Side-chain substitutions in a minibinder against a Siphonobacter DUF7674 protein

Target, a DUF7674 domain-containing protein from Siphonobacter (possibly one domain of it): MEIRNADVVPLVRTRVPEAQGDLARISPELGPCKVMALLSELTHRFADHHDFIAVKHCFVAADELLADGSHQIRNAVCANYVYSLASLLDRHDESAEVLIHLMPLQLRSEYIRQISNSLP

Starting minibinder, 94 residues: NRSKAVAVAYLKEGKAKLEEFMKKNKDKAKDPIADILEVADILMALEEGLEKIKKRMPPEERKEIRKIIRDLSSATTPEELLKLLEKYIEELKN

Co-folded model of the target and the binder:
Amino acid sequence: MEIRNADVVPLVRTRVPEAQGDLARISPELGPCKVMALLSELTHRFADHHDFIAVKHCFVAADELLADGSHQIRNAVCANYVYSLASLLDRHDESAEVLIHLMPLQLRSEYIRQISNSLP
Amino acid sequence: NRSKAVAVAYLKEGKAKLEEFMKKNKDKAKDPIADILEVADILMALEEGLEKIKKRMPPEERKEIRKIIRDLSSATTPEELLKLLEKYIEELKN
């Protein structure tokens, strides 16, 4: 079943219990782009604190939205989530390797696609 | 059918790798980072294999494999992944 805009906030809340406070204050009507930007901020925060379980939960939420979301939702994941993770994932060090390995298949494929397209 | 048999083979291979990891670490102090890395490595291979099988199936049969990939992908601990592997190995055999 295709995920709709109204389903995005509840899905993220369910998948990322570590961010209950941040997510409790957002409207379910908040657009997918803003929700994905918030998820990226949360992912950065969790990664900075080495909370890899919480990072995995964020990645799983984004992967589900990318796999089953409407075209608008999938574009938001690509443009506002995956693109904004570059500062964590492009470092070519051990922590970036861990983060990349935590990514589920659809999310990881999109990250690889984006880094391939950013070559000069 | 043959696609399900191949899927079971992938799941069993992943289970064997996971059990070997858990056995080697049975008496060691808990190491969540080592655990999540091993889970992630097993998941990469499983997801790739199951995706290939899914693409070869008729579209109407793909839903079951898609659900399996989704559920497996959410695992963060060896114990969680093991339970899911055992569940889906048994379900696909029947």
């Amino acid at each position: 079943m295709e995920i709709r805009n109204a389903d995005v906030v509840p899905l993220v809340r369910t998948r990322v219990p570590e961010a209950q406070g941040d997510l409790a204050r957002i409207s379910p009507e908040l657009g997918p782009c803003k929700v994905m930007a918030l998820l990226s901020e949360l992912t950065h925060r969790f990664a900075d604190h080495h909370d890899f379980i919480a990072v995995k939960h964020c990645f799983v939420a984004a992967d589900e939205l990318l796999a089953d979301g409407s075209h608008q939702i999938r574009n938001a994941v690509c443009a506002n989530y995956v693109y904004s993770l570059a500062s964590l994932l492009d470092r070519h060090d051990e922590s970036a390797e861990v983060l990349i390995h935590l990514m589920p298949l659809q999310l990881r494929s999109e990250y690889i696609r984006q880094i391939s397209n950013s070559l000069p | 059918n043959r696609s399900k048999a191949v899927a079971v083979a992938y799941l069993k291979e992943g289970k064997a790798k996971l059990e070997e990891f858990m056995k080697k670490n049975k008496d060691k102090a808990k190491d969540p980072i080592a655990d999540i890395l091993e889970v992630a490595d097993i998941l990469m291979a499983l997801e790739e294999g199951l995706e290939k099988i899914k693409k070869r199936m008729p579209p109407e049969e793909r839903k079951e494999i898609r659900k399996i990939i989704r559920d497996l992908s959410s695992a963060t601990t060896p114990e969680e992944l093991l339970k899911l592997l055992e569940k889906y190995i048994e379900e696909l055999k029947n």

The site is largely helical. The binder's second helix lies along a mostly nonpolar stretch formed by the target's Phe52, Ile53, Val98, His101, Leu102 and Leu105, bordered by Lys56 and Arg108. Its third helix meets the target's Lys56, Glu64 and Asp68. All structures here are modelled, and every effect on binding is a prediction drawn from them, not a measurement. Each round modifies the baseline, the best design so far.

Round 1. The binder's threonine 76, a loop residue resting against the target's Lys56, is changed to tryptophan. The variant scores far below the baseline. The model cannot place it reliably on the target, perhaps because the bulky indole finds no room beside the lysine.

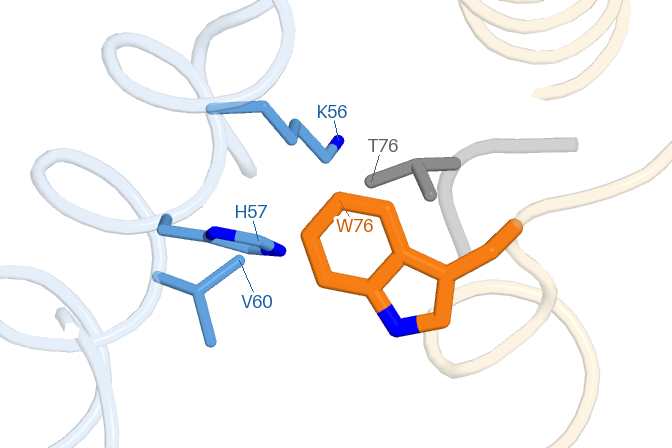
Threonine 76 to tryptophan near the target's Lys56, His57 and Val60, with the old side chain gray, the new one orange and target residues blue. Only one of the repeated predictions is pictured each time, with dashes for its possible hydrogen bonds; the text follows the consensus of the predictions, so the two can differ.

Round 2. In the binder's second helix, glutamate 51 touches the target's Leu105 and is changed to proline. This is predicted to weaken binding greatly. No dependable pose emerges; proline lacks a backbone amide hydrogen and probably distorts the helix.

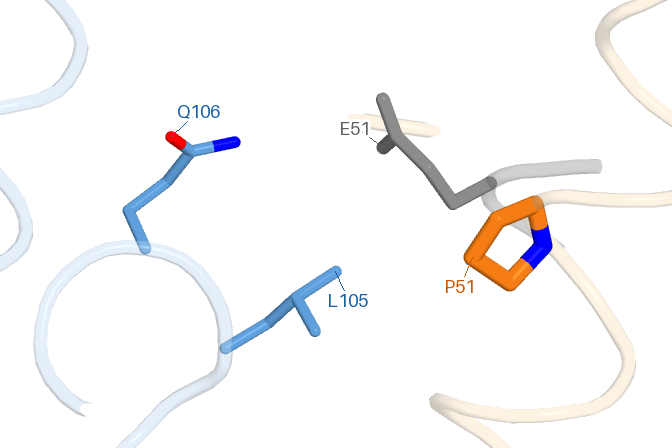
Glutamate 51 to proline, with the target's Leu105 and Gln106.

Round 3. The same glutamate 51, beside the target's Leu105, is changed to leucine. The variant is less likely to bind, by the model, and its placement is uncertain. Since leucine suits helices, the loss suggests that this position benefits from a polar or charged tip.

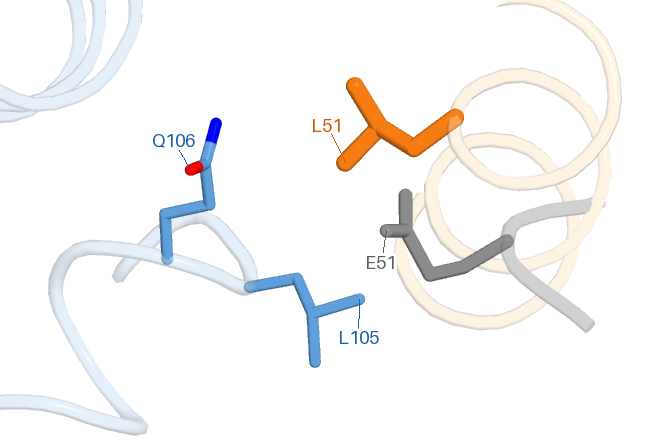
Glutamate 51 to leucine, with the target's Leu105 and Gln106.

Round 4. The substitution is glutamate 47 to tyrosine. The binder's glutamate lies against the target's Leu105, hydrogen-bonds to its backbone and forms a salt bridge with Arg108. The variant is expected to be a much weaker binder. It has no convincing pose, plausibly because the ring sacrifices the charge pair and crowds the target's backbone.

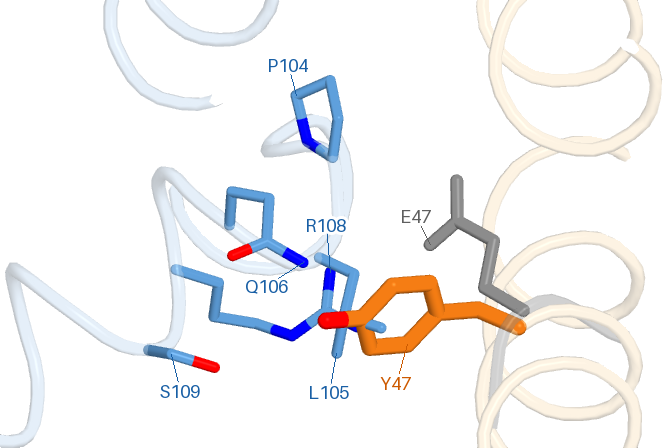
Glutamate 47 to tyrosine, overlaid on the baseline pose, with the target's Pro104, Leu105, Gln106, Arg108 and Ser109.

Round 5. The binder's leucine 37, which sits against the target's Val98 from the second helix, is changed to glutamate. The design scores below the baseline. Its docking is uncertain, and a likely cause is the cost of pressing a carboxylate onto a nonpolar side chain.

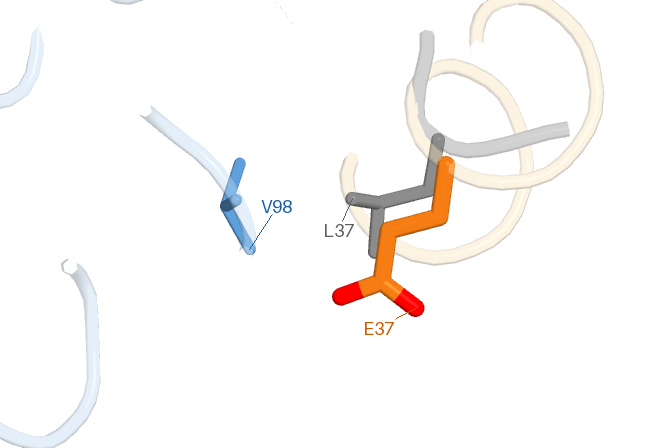
Leucine 37 to glutamate, with the target's Val98.

Round 6. Two binder substitutions come together: isoleucine 36 to serine and serine 73 to alanine. The isoleucine nestles among the target's Ile53, Lys56 and Leu102, while the serine makes a backbone hydrogen bond to Lys56. The pair is predicted to weaken binding sharply, and no reliable complex results. Lost hydrophobic packing is a reasonable explanation, although neither substitution is tested alone.

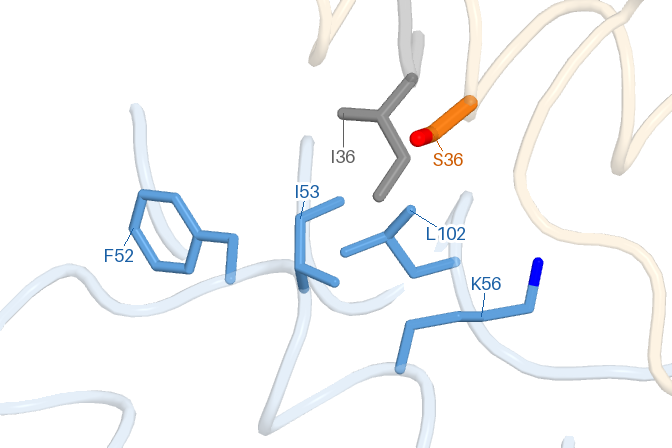
Isoleucine 36 to serine, with the target's Phe52, Ile53, Lys56 and Leu102.

Round 7. The binder takes alanine 40 to serine and serine 73 to asparagine. The alanine touches the target's His101 and Leu102, and the serine has its backbone bond to Lys56. This design scores above the baseline and replaces it. Ser40 now hydrogen-bonds to the target's Lys56, while Asn73 only grazes Lys56, Val60, Asp63 and Pro104. The binder's Met44 shifts from His101 onto Pro104 and Leu105, and its Glu47 approaches the like-charged Asp63. The new bond and the repacking may both help, but the credit belongs to the pair.

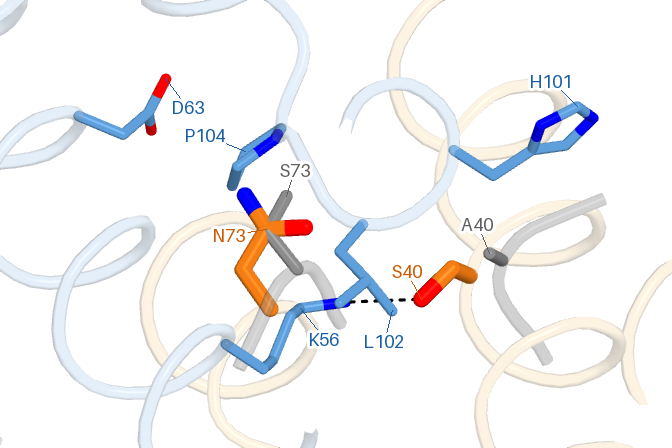
Alanine 40 to serine and serine 73 to asparagine, with the target's Lys56, Asp63, His101, Leu102 and Pro104.

Round 8. In the binder's third helix, arginine 66 forms a salt bridge with the target's Asp68 and is changed to isoleucine. A weaker binder is expected. Ile66 scarcely reaches the aspartate, so the lost charge pair probably accounts for the decline.

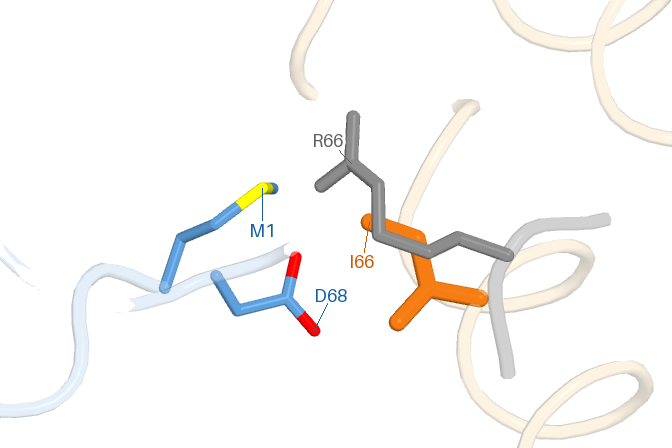
Arginine 66 to isoleucine, with the target's Met1 and Asp68.

Round 9. The binder's methionine 44, lying across the target's Pro104, Leu105 and Arg108, is changed to glutamate. By the model, this variant is less likely to bind. Glu44 gains a salt bridge with Arg108 and the binder's Asp41 hydrogen-bonds to His101, but its Leu37 leaves Val98. The polar gains apparently fail to repay the lost nonpolar packing.

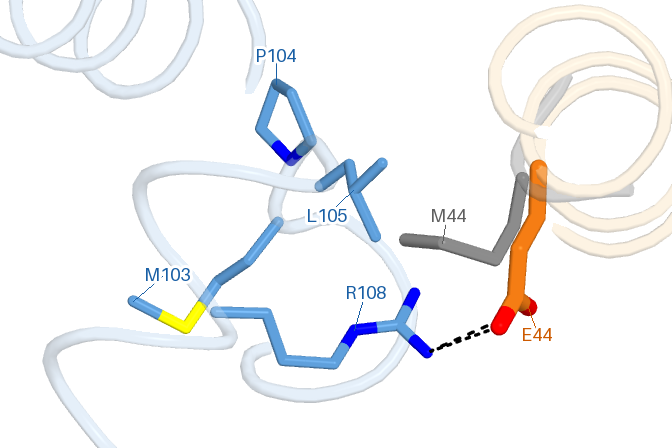
Methionine 44 to glutamate, with the target's Met103, Pro104, Leu105 and Arg108.

Round 10. The substitutions are serine 40 to aspartate and asparagine 73 to aspartate. The binder's serine bonds to the target's Lys56, and its asparagine brushes Lys56, Val60, Asp63 and Pro104. The result scores far below the baseline, without a trustworthy pose. Despite the nearby lysine, partial burial of charge or repulsion from Asp63 could be responsible; the individual effects are unresolved.

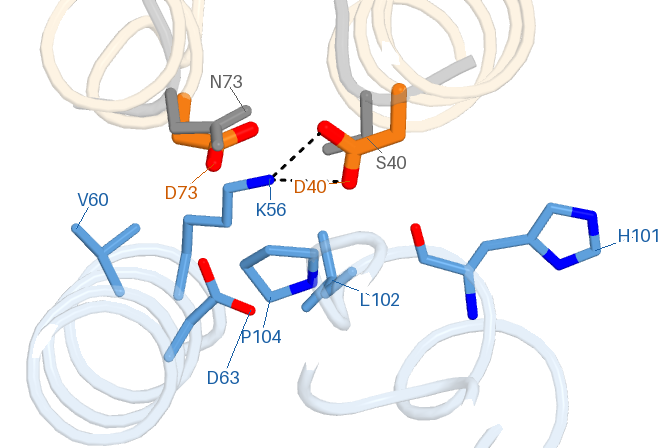
Serine 40 and asparagine 73 each to aspartate, with the target's Lys56, Val60, Asp63, His101, Leu102 and Pro104.

Round 11. Serine 40 to tyrosine is combined with arginine 66 to isoleucine, at the binder residues that engage the target's Lys56 and Asp68, respectively. Binding is predicted to weaken greatly, and the model settles on no clear pose. Because Ile66 alone costs less in round 8, the tyrosine probably adds to the damage by overfilling a tight space.

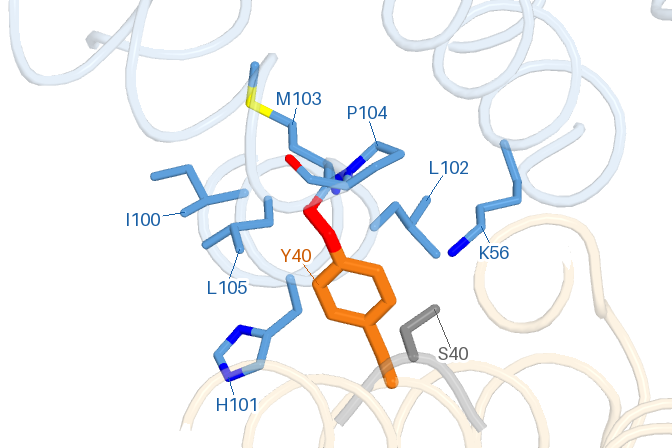
Serine 40 to tyrosine, with the target's Lys56 and its stretch from Ile100 to Leu105.

Round 12. The binder's serine 74, in the third helix and without a stable target contact, is changed to glycine. The variant is more likely to bind, by the model, and becomes the baseline. Gly74 only skims the target's Arg15 and Val60. Removing the side chain may permit a closer approach, but these faint contacts do not explain the gain.

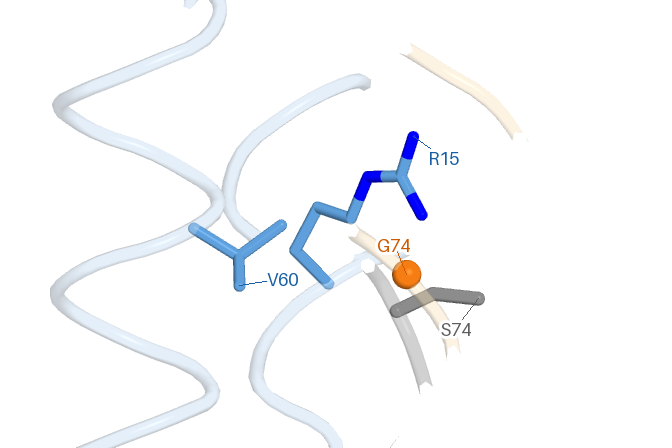
Serine 74 to glycine, with the target's Arg15 and Val60.

Round 13. Proline 32 to leucine accompanies glutamate 47 to glutamine, both in the binder's second helix. The proline has no lasting target contact; the glutamate touches the target's Leu105, bonds to its backbone and lies near Asp63. The design scores below the baseline. Leu32 also stays clear of the target, while Gln47 keeps the Leu105 interactions and hydrogen-bonds to Asp63. The contacts leave the decline unexplained.

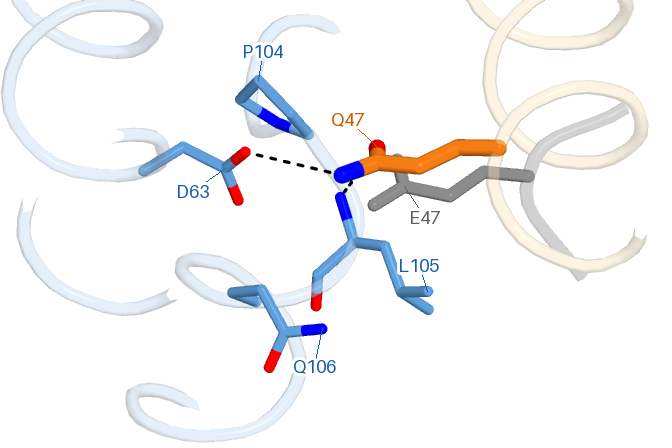
Glutamate 47 to glutamine, with the target's Asp63, Pro104, Leu105 and Gln106.

Round 14. The binder takes glutamate 48 to aspartate and arginine 66 to isoleucine. The glutamate rests on the target's Leu105, and the arginine lies against Asp68 in a salt bridge. A much weaker binder is expected. Both replacements make only glancing contact with those partners. The loss exceeds that of Ile66 alone on an earlier baseline, suggesting that shortening residue 48 also matters.

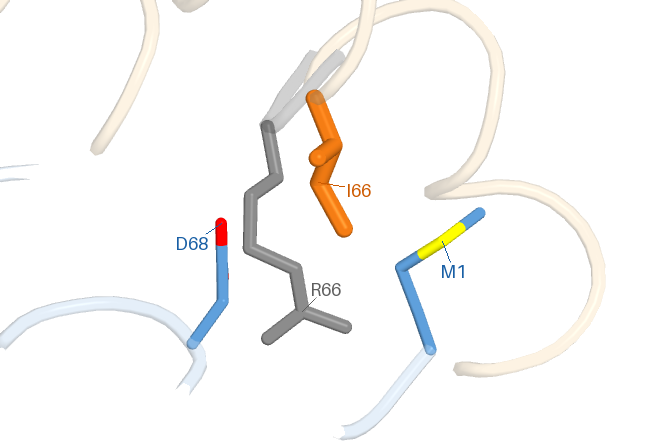
Arginine 66 to isoleucine, with the target's Met1 and Asp68.

Round 15. Glutamate 47 to glutamine is tested alone, at the binder residue that engages the target's Leu105 close to Asp63. The variant scores about level with the baseline and is not kept. Gln47 retains the Leu105 interactions and trades the like-charge encounter for a hydrogen bond to Asp63, to no evident advantage. This implicates Leu32 in the decline of round 13, perhaps through the binder's own fold.

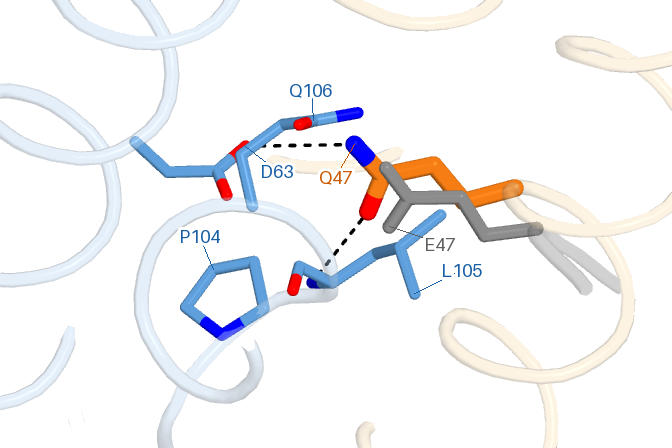
Glutamate 47 to glutamine, with the target's Asp63, Pro104, Leu105 and Gln106.

Round 16. The binder's methionine 44, still against the target's Pro104, Leu105 and Arg108, is changed to phenylalanine. This is predicted to strengthen binding greatly, and the design becomes the baseline. Phe44 touches the same residues. A broad, rigid ring probably covers them better than flexible methionine does, consistent with the poorer showing of glutamate here.

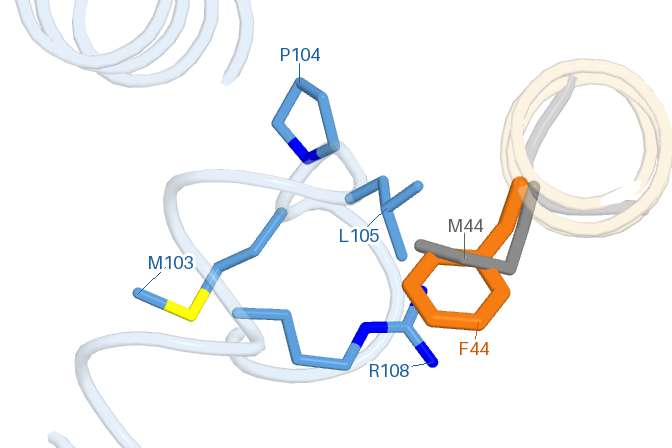
Methionine 44 to phenylalanine, with the target's Met103, Pro104, Leu105 and Arg108.

Round 17. Glutamate 47 to glutamine is applied to the new baseline, where the binder's glutamate touches the target's Leu105 near Asp63 but lacks the backbone bond. The variant scores below the baseline. Gln47 restores that bond and still touches Leu105, though it makes no bond to Asp63. These contacts offer no clear cause, and the effect seems to depend on the surrounding design.

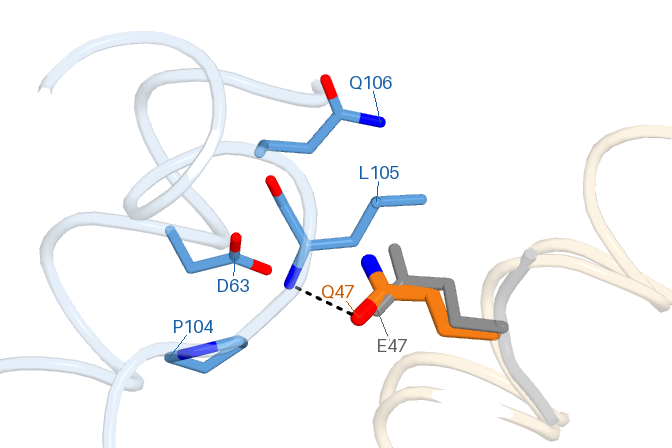
Glutamate 47 to glutamine in the Phe44 design, with the target's Asp63, Pro104, Leu105 and Gln106.

Round 18. The binder's lysine 12, in the first helix and with no persistent target contact, is changed to glutamine. Predicted binding is essentially unchanged, and the baseline stands. Gln12 also lies away from the interface, which probably explains the indifference.

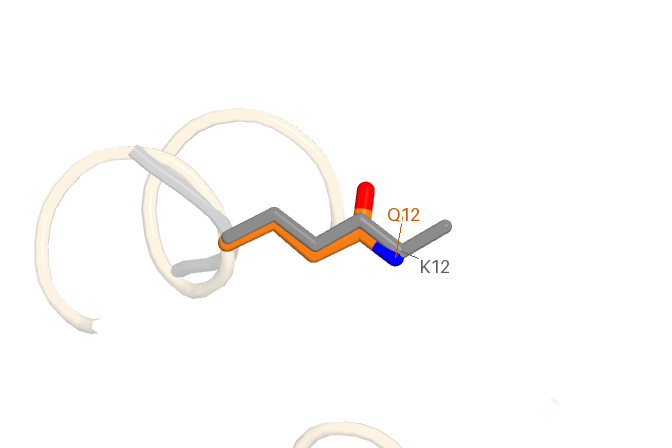
Lysine 12 to glutamine, with no target residue near enough to be drawn.

The best design is that of round 16, carrying Ser40, Phe44, Asn73 and Gly74. It scores far above the starting design, and its interface is modelled with confidence.

Final minibinder: NRSKAVAVAYLKEGKAKLEEFMKKNKDKAKDPIADILEVSDILFALEEGLEKIKKRMPPEERKEIRKIIRDLNGATTPEELLKLLEKYIEELKN

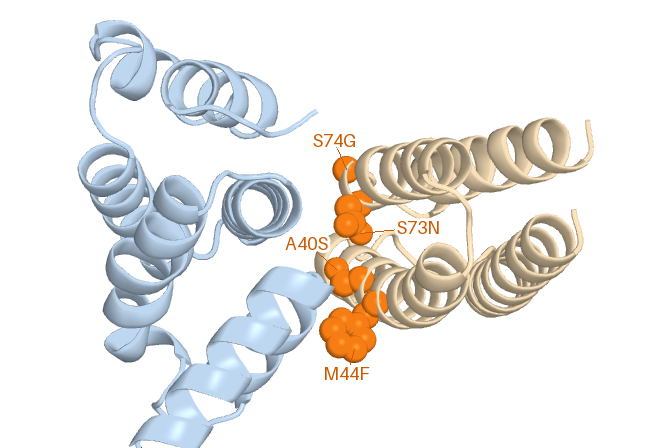
The final complex, with the target pale blue, the binder pale orange and the side chains that differ from the start as orange spheres.

The predictions favor a second helix that presents nonpolar side chains to this target: the binder's Ile33 on Phe52, Ile36 among Ile53, Lys56 and Leu102, Leu37 on Val98 and, most clearly, an aromatic ring at position 44 over Pro104, Leu105 and Arg108. Position 40 appears to need a small residue, with serine, introduced alongside Asn73, bonding to the target's Lys56. Around this core, the binder's Asp41 bonds to His101, and glutamates at 47, 48 and 51 flank Leu105. On the third helix, the predictions favor glycine at 74 and arginine at 66, which joins Arg70 in pairing with the target's Asp68.

They disfavor acids at binder positions 37 and 44, the aspartate pair at 40 and 73, large rings at 47, 76 and probably 40, proline or leucine at 51, and probably shorter side chains at 36 and 48. An added hydrogen bond or salt bridge does not by itself ensure stronger predicted binding, particularly when it displaces nonpolar packing.